Exploring the interface between a minibinder and a bacterial N-acetyltransferase domain

The target is a bacterial protein containing an N-acetyltransferase domain, and the sequence used here may cover only part of it.

Target sequence: MEFISNRLIMSKISLIHQSLFHTLHTDPTVISLCFDEPTLAEINAKFESRLKPWDPTSSDWLCLVVTHQCTGEYVGITGFCLKDNIAEVGFMFLPQYQGFGYATESLMALLEYSKQHLGINHYSAVVTEGNVNSERVLVKSGFTLTQIVPDAYEIGGKQYCDHIYHLNNTISL

The binder has 67 residues and starts as: MKKLTAEEYVKVLRKYLKPSGSISTEILEQFLDEAVENAGKEVLEVILEAKFPSPTIEKLAKEYLKQ

This is the structural model for those sequences.
Amino acid sequence: MEFISNRLIMSKISLIHQSLFHTLHTDPTVISLCFDEPTLAEINAKFESRLKPWDPTSSDWLCLVVTHQCTGEYVGITGFCLKDNIAEVGFMFLPQYQGFGYATESLMALLEYSKQHLGINHYSAVVTEGNVNSERVLVKSGFTLTQIVPDAYEIGGKQYCDHIYHLNNTISL
Amino acid sequence: MKKLTAEEYVKVLRKYLKPSGSISTEILEQFLDEAVENAGKEVLEVILEAKFPSPTIEKLAKEYLKQ
């Protein structure tokens, strides 16, 4: 599975992306509003799950590596978990590649590919309260905040609300 | 898109095996498909010469060479 945007290539994660995956899950600025730093064993188990072949019947995440077309550099990951015809999207980008619009560009390309080639029209996202950068990406991509779940998650011993976003692409203009 | 050499593919496989010493047949097949497509069948010979301690790697690399 591979598709492109103006500046980016999205492709299924493989063994060659192990260092990228580990860096994204251990960088404090990437994970601070996502989860506590996982153990190496937890990262390896998650990576192994993402390596599995994916099709629309898979219960595992579709994980795509975001590569800059001109430089060949890996800038992040994007993807979704499909359950009951709703795709829950997620994305993580290296700090040095934040602020260039790559997260929005790759997410919009994923949404277009998924609608046209997979027939997926309903999307969700879960964002920890205070993660304003991720919320901006979602809003720019057409998502709307639909629910706030109080005390939904603990990070660093502190309780946080979850902000639930949705997008229904069947009525896009 | 950056293409890896046969030797670079061997380094990738060695790094993955370092923690556990094992790889599932499913993941290994995906890896070999990618490696052959991007670096050619010579990658299979380099993998066999690397003497990985996994019987699965030896068996599957030999099967790929016969195709």
């Amino acid at each position: 599975m591979e598709f492109i945007s103006n500046r980016l290539i999205m492709s299924k994660i493989s063994l060659i992306h192990q260092s990228l995956f580990h860096t994204l899950h251990t960088d404090p600025t990437v994970i601070s509003l996502c989860f506590d730093e996982p153990t190496l064993a937890e990262i390896n188990a998650k990576f192994e799950s993402r390596l599995k072949p994916w099709d629309p019947t898979s219960s595992d995440w579709l994980c795509l590596v975001v590569t800059h077309q001109c430089t060949g550099e890996y800038v992040g990951i994007t993807g979704f978990c499909l359950k009951d015809n709703i795709a829950e999207v997620g994305f993580m980008f290296l700090p040095q590649y934040q602020g260039f619009g790559y997260a929005t560009e790759s997410l919009m390309a994923l949404l277009e590919y998924s609608k046209q080639h997979l027939g997926i029209n309903h999307y969700s996202a879960v964002v920890t309260e205070g993660n304003v950068n991720s919320e901006r990406v979602l809003v720019k991509s057409g998502f709307t905040l639909t629910q706030i779940v109080p005390d939904a998650y603990e990070i660093g011993g502190k309780q946080y609300c979850d902000h639930i976003y949705h997008l229904n692409n069947t009525i896009s203009l | 898109m950056k293409k890896l050499t046969a030797e670079e593919y061997v380094k990738v496989l060695r790094k993955y095996l370092k923690p556990s010493g094992s790889i599932s047949t499913e993941i290994l097949e995906q890896f070999l498909d990618e490696a052959v497509e991007n670096a050619g069948k010579e990658v299979l010979e380099v993998i066999l010469e690397a003497k990985f301690p996994s019987p699965t790697i030896e068996k599957l690399a030999k099967e790929y060479l016969k195709q």

The site on the target includes a loop carrying Ser14, Leu15 and Ile16, helical surface around Gln18 and from Leu40 to Leu51, and the loop residues Lys52 and Pro53.

Initially, the binder's Leu4, Tyr9 and Val12 gather around target Ile16, while Tyr16 on the binder's first helix lies against target Leu15, Phe47 and Leu51. The second helix contributes the hydrophobic Ile27 and Phe31 and the polar Glu26, Gln30 and Glu34.

Each variant makes replacements in the incumbent, the best binder so far. All structures and outcomes here come from computational prediction, and none is measured in a laboratory.

The first variant is I23W, and predicted affinity decreases. The binder's Ile23 sits in a loop and only grazes target Leu15. With tryptophan there, the complex cannot be modelled confidently, so a lack of room for the ring is only a possible explanation. Isoleucine stays.

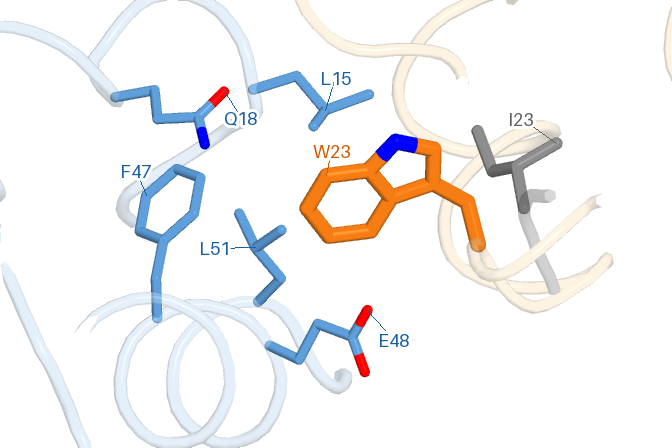
I23W near target Leu15, Phe47 and Leu51, with the old side chain gray, the new one orange and target residues blue. Dashes in these pictures mark polar contacts in a single prediction; only those that persist from model to model count as bonds in the text.

Y16Q decreases predicted affinity. The binder's tyrosine covers target Leu15, Phe47 and Leu51, whereas the glutamine variant has no reliable placement. A flexible, polar amide is probably a poor substitute for an aromatic ring on this hydrophobic patch.

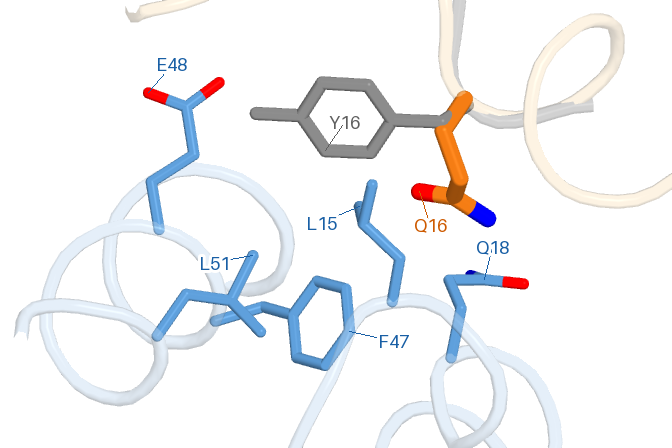
Y16Q beside target Leu15, Phe47 and Leu51.

With V12F and K15E together on the first helix, predicted affinity increases greatly. The binder's Val12 touches target Leu15 and Ile16, while Phe12 rests on Ile16 alone. Binder Lys15 hydrogen-bonds to target Ser19, while Glu15 merely brushes target Gln18. Elsewhere, binder Pro19 reaches target Asn44 and binder Ile27 leaves target Leu15. The larger ring may seat the helix more favorably, but this variant cannot separate the two replacements. Both enter the incumbent.

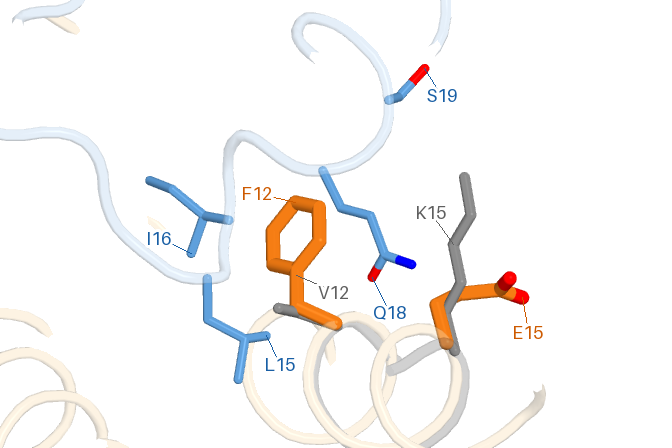
V12F and K15E with target Leu15, Ile16, Gln18 and Ser19.

Pairing P19E with S20Q increases predicted affinity. Where the binder's Pro19 leans on target Asn44, Glu19 hydrogen-bonds to it through the backbone and also touches target Gln18. Binder Ser20 has no consistent partner, but the longer Gln20 lies against target Asn44 and bonds to its backbone. A backbone hydrogen bond to target Gln18 also passes from binder Tyr16 to Glu15. This polar network plausibly secures the first helix, and both replacements are kept.

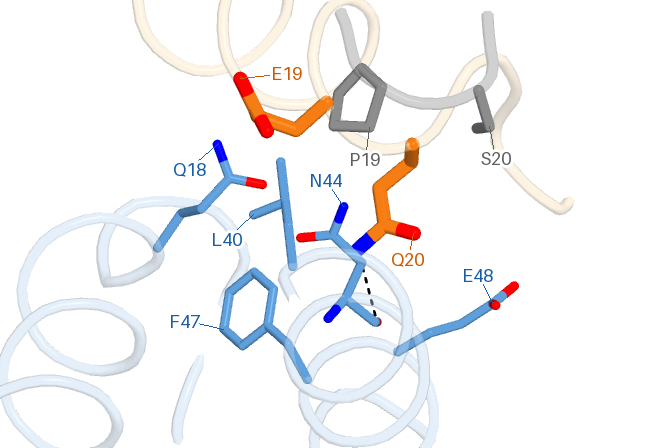
P19E and S20Q among target Gln18, Leu40 and Asn44.

The next variant combines E15Y and Q30F, and predicted affinity decreases sharply. In the incumbent, the backbone of binder Glu15 bonds to target Gln18, while binder Gln30 bonds to the backbone of target Leu51 and touches Pro53. The variant yields no trustworthy arrangement, so neither new ring can be singled out as the cause.

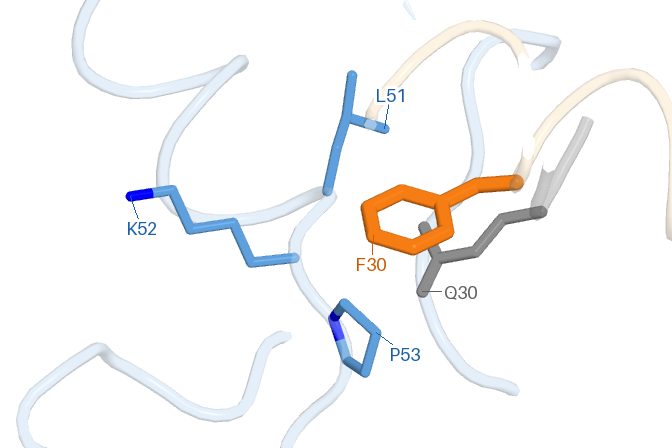
Q30F next to target Leu51, Lys52 and Pro53.

Y16R with Q20E brings a large decrease in predicted affinity. Arginine puts a charge where the binder's Tyr16 meets hydrophobic target residues, and glutamate's side chain cannot donate the hydrogen bond that binder Gln20 gives to the backbone of target Asn44. Either could matter, but the modelled complex is too uncertain to tell.

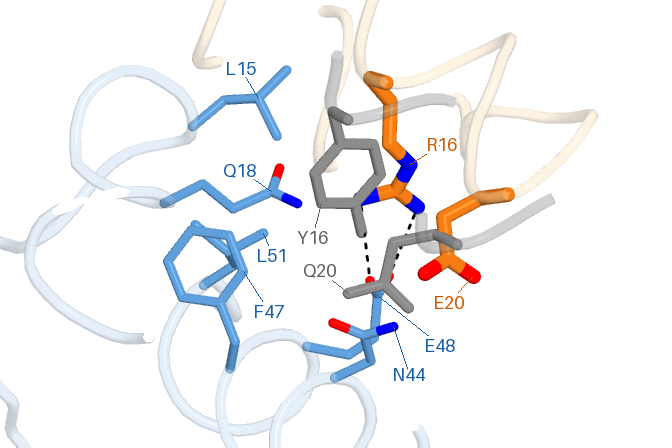
Y16R and Q20E with target Leu15, Asn44, Phe47 and Leu51.

When F12M and Q20H are combined, predicted affinity decreases. The binder's Met12 still contacts target Ile16. Binder His20 stays against target Asn44, but hydrogen-bonds to target Gln18 instead of the Asn44 backbone. The cost may lie in that exchange, in trading a rigid ring for a flexible methionine, or in both.

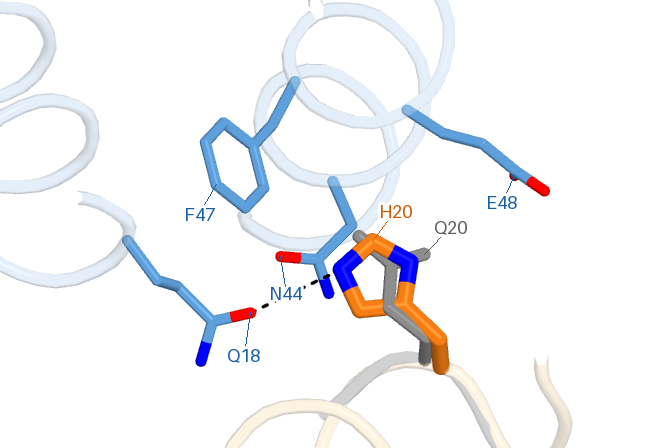
Q20H near target Gln18, Asn44, Phe47 and Glu48.

Q30A, on the second helix, increases predicted affinity. Alanine gives up the glutamine's hydrogen bond to the backbone of target Leu51 and its contact with Pro53, and has no lasting contact of its own. On the other helix, however, binder Glu19 gains contacts with target His22 and Leu40 and a hydrogen bond to Asn44. Trimming one side chain may let the whole binder settle better, so an interface hydrogen bond is not always worth keeping. Ala30 joins the incumbent.

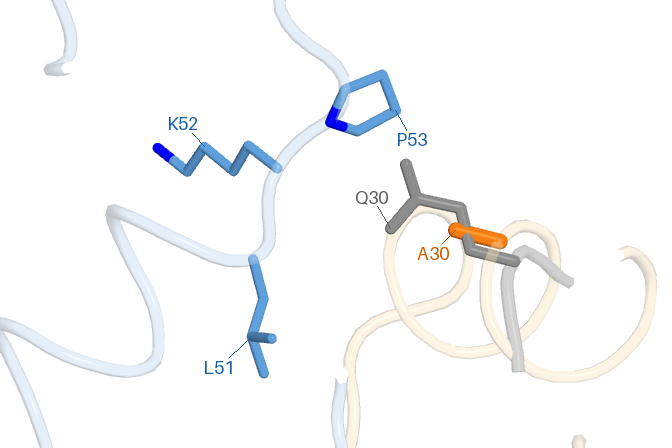
Q30A beside target Leu51, Lys52 and Pro53.

F12V restores the original valine, and predicted affinity decreases. The binder's Val12 touches both target Leu15 and Ile16, where phenylalanine touches only Ile16, yet binder Glu15 loses its backbone bond to target Gln18. This reversal shows that Phe12 contributes in its own right in the incumbent, perhaps by positioning the helix.

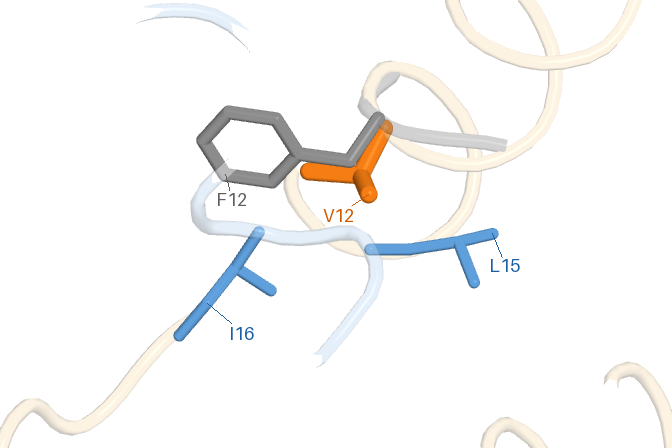
F12V against target Leu15 and Ile16.

For I27L, predicted affinity decreases steeply. The binder's Ile27 contacts target Glu48 and Leu51, but leucine keeps only Leu51. Packing is also lost between binder Glu19 and target Asn44, and between binder Glu26 and target Lys52. Since the two side chains are isomers, the position of the branch appears to matter.

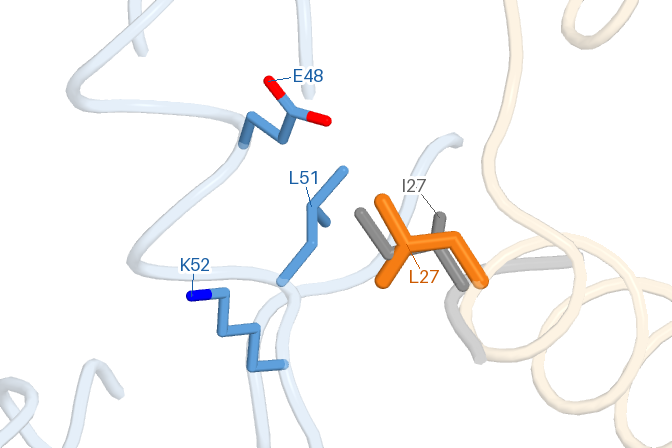
I27L with target Glu48, Leu51 and Lys52.

F31Q causes a large decrease in predicted affinity. The binder's Phe31 rests on target Leu15. Glutamine keeps that contact, bonds to the leucine's backbone and reaches target Ser14. Further away, binder Phe12 picks up target Leu15 and binder Ile27 picks up target Lys52, but binder Tyr9 leaves target Ile16, and binder Glu19 loses target His22 and its bond to Asn44. The additions apparently cannot make up for these losses and the missing ring.

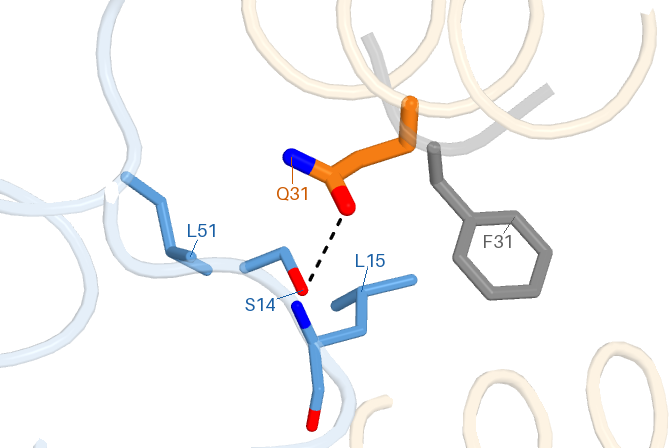
F31Q near target Ser14, Leu15 and Leu51.

Combining F12V with E19L decreases predicted affinity. The binder's Val12 again touches target Leu15 and Ile16, and binder Glu15 again loses its bond to target Gln18. Binder Leu19 contacts target Gln18 and bonds to Asn44 through its own backbone, but lacks the glutamate's reach to His22 and Leu40. Because F12V is unfavorable alone, the effect of leucine remains unclear.

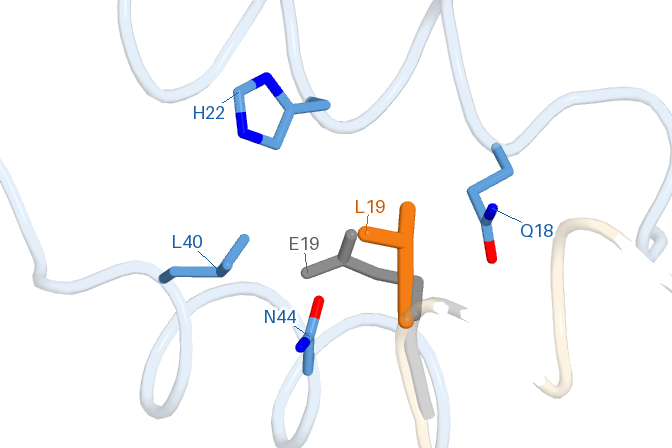
E19L among target Gln18, His22, Leu40 and Asn44.

With Y16H, predicted affinity decreases greatly. Histidine retains the tyrosine's contact with target Leu15 but loses Phe47 and Leu51. Binder Glu15 also loses its bond to target Gln18, and binder Glu19 parts from target His22 and Leu40. A smaller, more polar ring seems unable to span the hydrophobic patch.

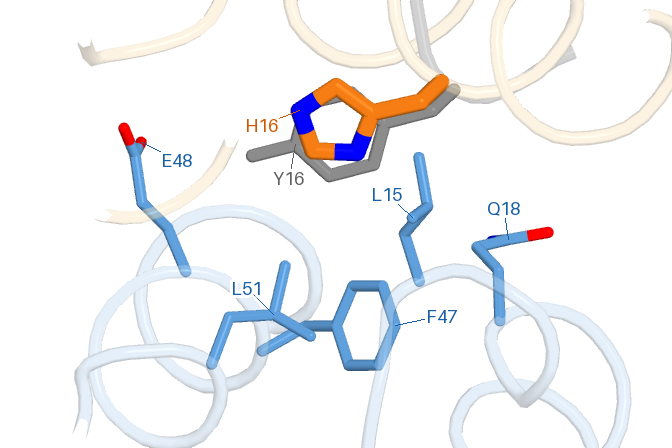
Y16H beside target Leu15, Gln18, Phe47 and Leu51.

The replacement I27Y decreases predicted affinity by a wide margin. The binder's isoleucine fits against target Glu48 and Leu51, while the tyrosine variant cannot be placed with confidence. Its ring may be too bulky for the space.

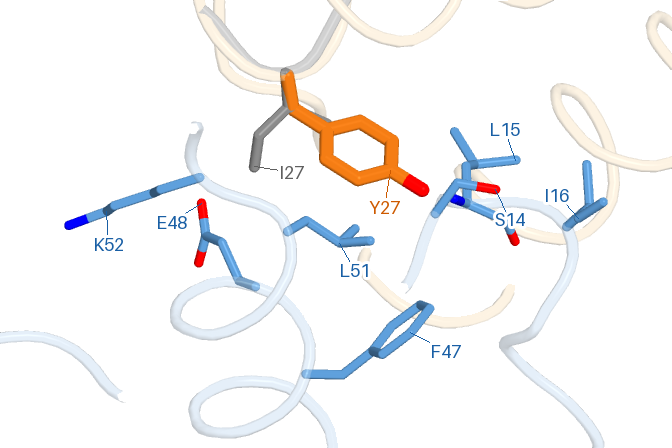
I27Y overlaid on the incumbent's pose, near target Leu15, Glu48 and Leu51.

E26W and E34F together decrease predicted affinity sharply. On the incumbent's second helix, Glu26 lies against target Lys52 and Pro53, and Glu34 hydrogen-bonds to target Ser14. The replacements remove a negative charge beside a lysine as well as a hydrogen bond acceptor. Without a dependable structure, their separate effects are unknown.

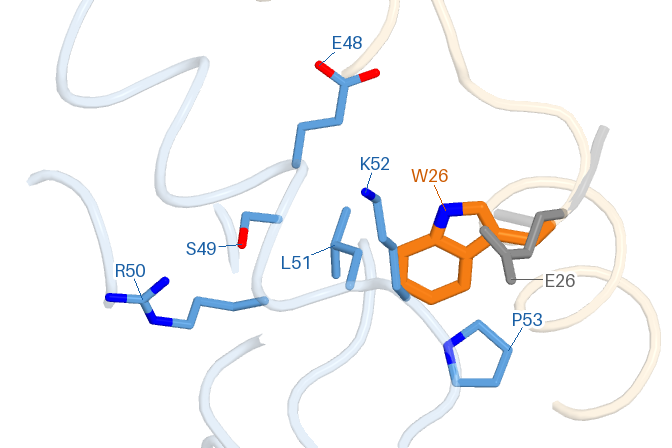
E26W overlaid on the incumbent's pose, alongside target Glu48 through Pro53.

A variant carrying Y16V and E19F shows a large decrease in predicted affinity. The binder's Val16 touches target Leu15 and Gln18, giving up Phe47 and Leu51. Binder Phe19 meets target Gln18 and Leu40 and makes a backbone bond to Asn44, but misses His22. Binder Ile23 and Ile27 gain target Leu15 and Lys52 respectively, while binder Glu15 loses its bond to target Gln18. Poorer cover of the hydrophobic patch would fit the other results at position 16, though E19F may contribute.

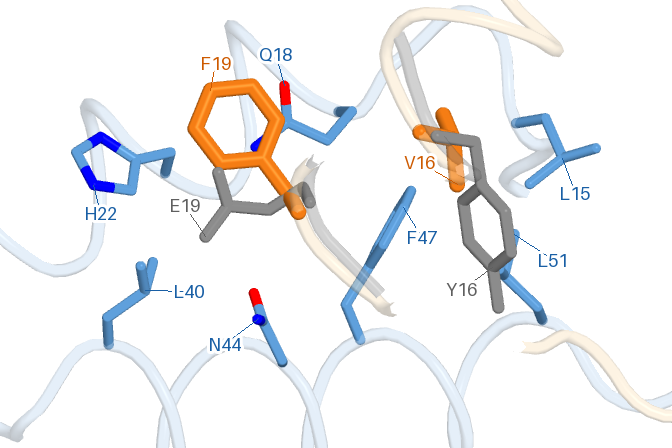
Y16V and E19F with target Leu15, Gln18, Leu40, Asn44, Phe47 and Leu51.

I27A decreases predicted affinity greatly. Alanine still touches target Leu51 but no longer reaches Glu48, and binder Glu26 slips off target Pro53. As with leucine, contact with target Leu51 alone seems insufficient, which suggests that both the size and shape of isoleucine count.

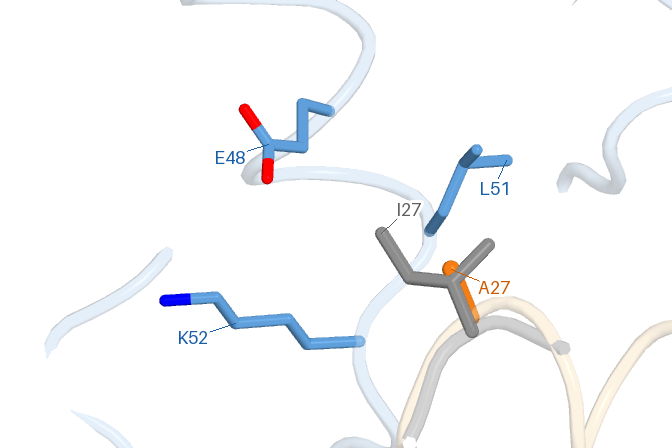
I27A next to target Glu48, Leu51 and Lys52.

When E19D accompanies E34F, predicted affinity decreases steeply. Aspartate keeps the charge of binder Glu19 but shortens a side chain that reaches target Gln18, His22, Leu40 and Asn44. Phenylalanine cannot reproduce the bond from binder Glu34 to target Ser14. No convincing complex emerges, leaving both explanations open.

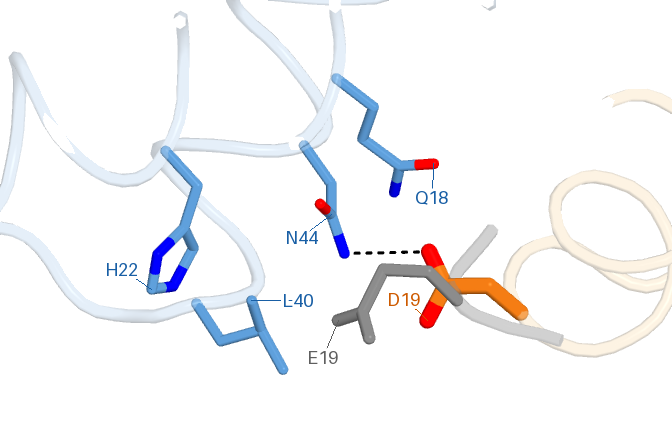
E19D among target Gln18, His22, Leu40 and Asn44.

F31V leads to a large decrease in predicted affinity. The binder's Phe31 lies on target Leu15, and with valine the binder's placement becomes uncertain. Taken with F31Q, this suggests that the position needs a broad nonpolar surface, which neither replacement supplies.

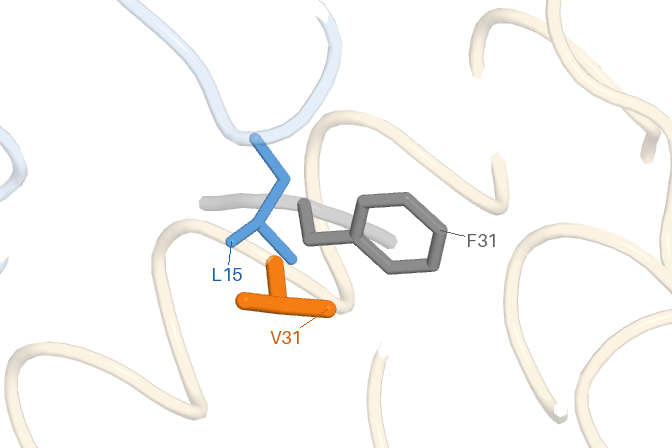
F31V beside target Leu15.

The best design overall carries V12F, K15E, P19E, S20Q and Q30A. Its interface is modelled confidently, and its predicted affinity is far higher than that of the starting binder.

Final sequence: MKKLTAEEYVKFLREYLKEQGSISTEILEAFLDEAVENAGKEVLEVILEAKFPSPTIEKLAKEYLKQ

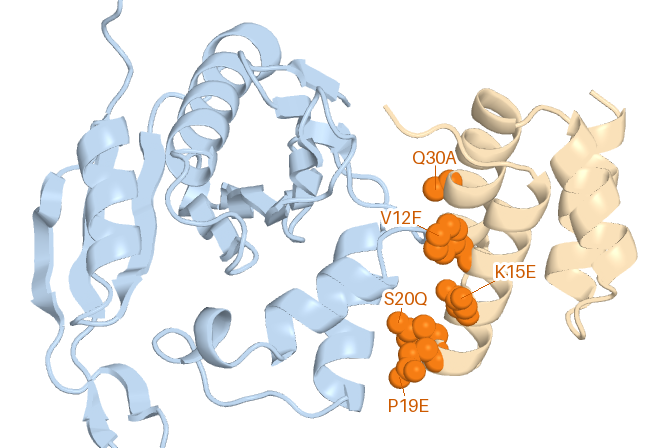
The final complex, with the target pale blue, the binder pale orange and side chains that differ from the start as orange spheres.

The predictions favor a binder that covers the target's hydrophobic residues with closely fitted side chains. Binder Phe12, along with Leu4 and Tyr9, rests on target Ile16. Binder Tyr16 spans target Leu15, Phe47 and Leu51, binder Ile27 fits against target Glu48 and Leu51, and binder Phe31 covers target Leu15. Large aromatic rings are preferred at binder positions 12, 16 and 31, while at 27 isoleucine outperforms smaller, larger and differently branched alternatives.

Around this core, the favored binder makes polar contacts: the Glu15 backbone with target Gln18, the long Glu19 and Gln20 side chains with target Asn44, Glu26 near target Lys52, and Glu34 with target Ser14. These preferences are less certain, because those positions change only in pairs. At binder position 30, a small alanine is favored over glutamine.

The predictions argue against shrinking the core rings or making them more polar, against bulky aromatics at binder positions 23 and 27, and against gaining a local hydrogen bond at the expense of the fit across the interface.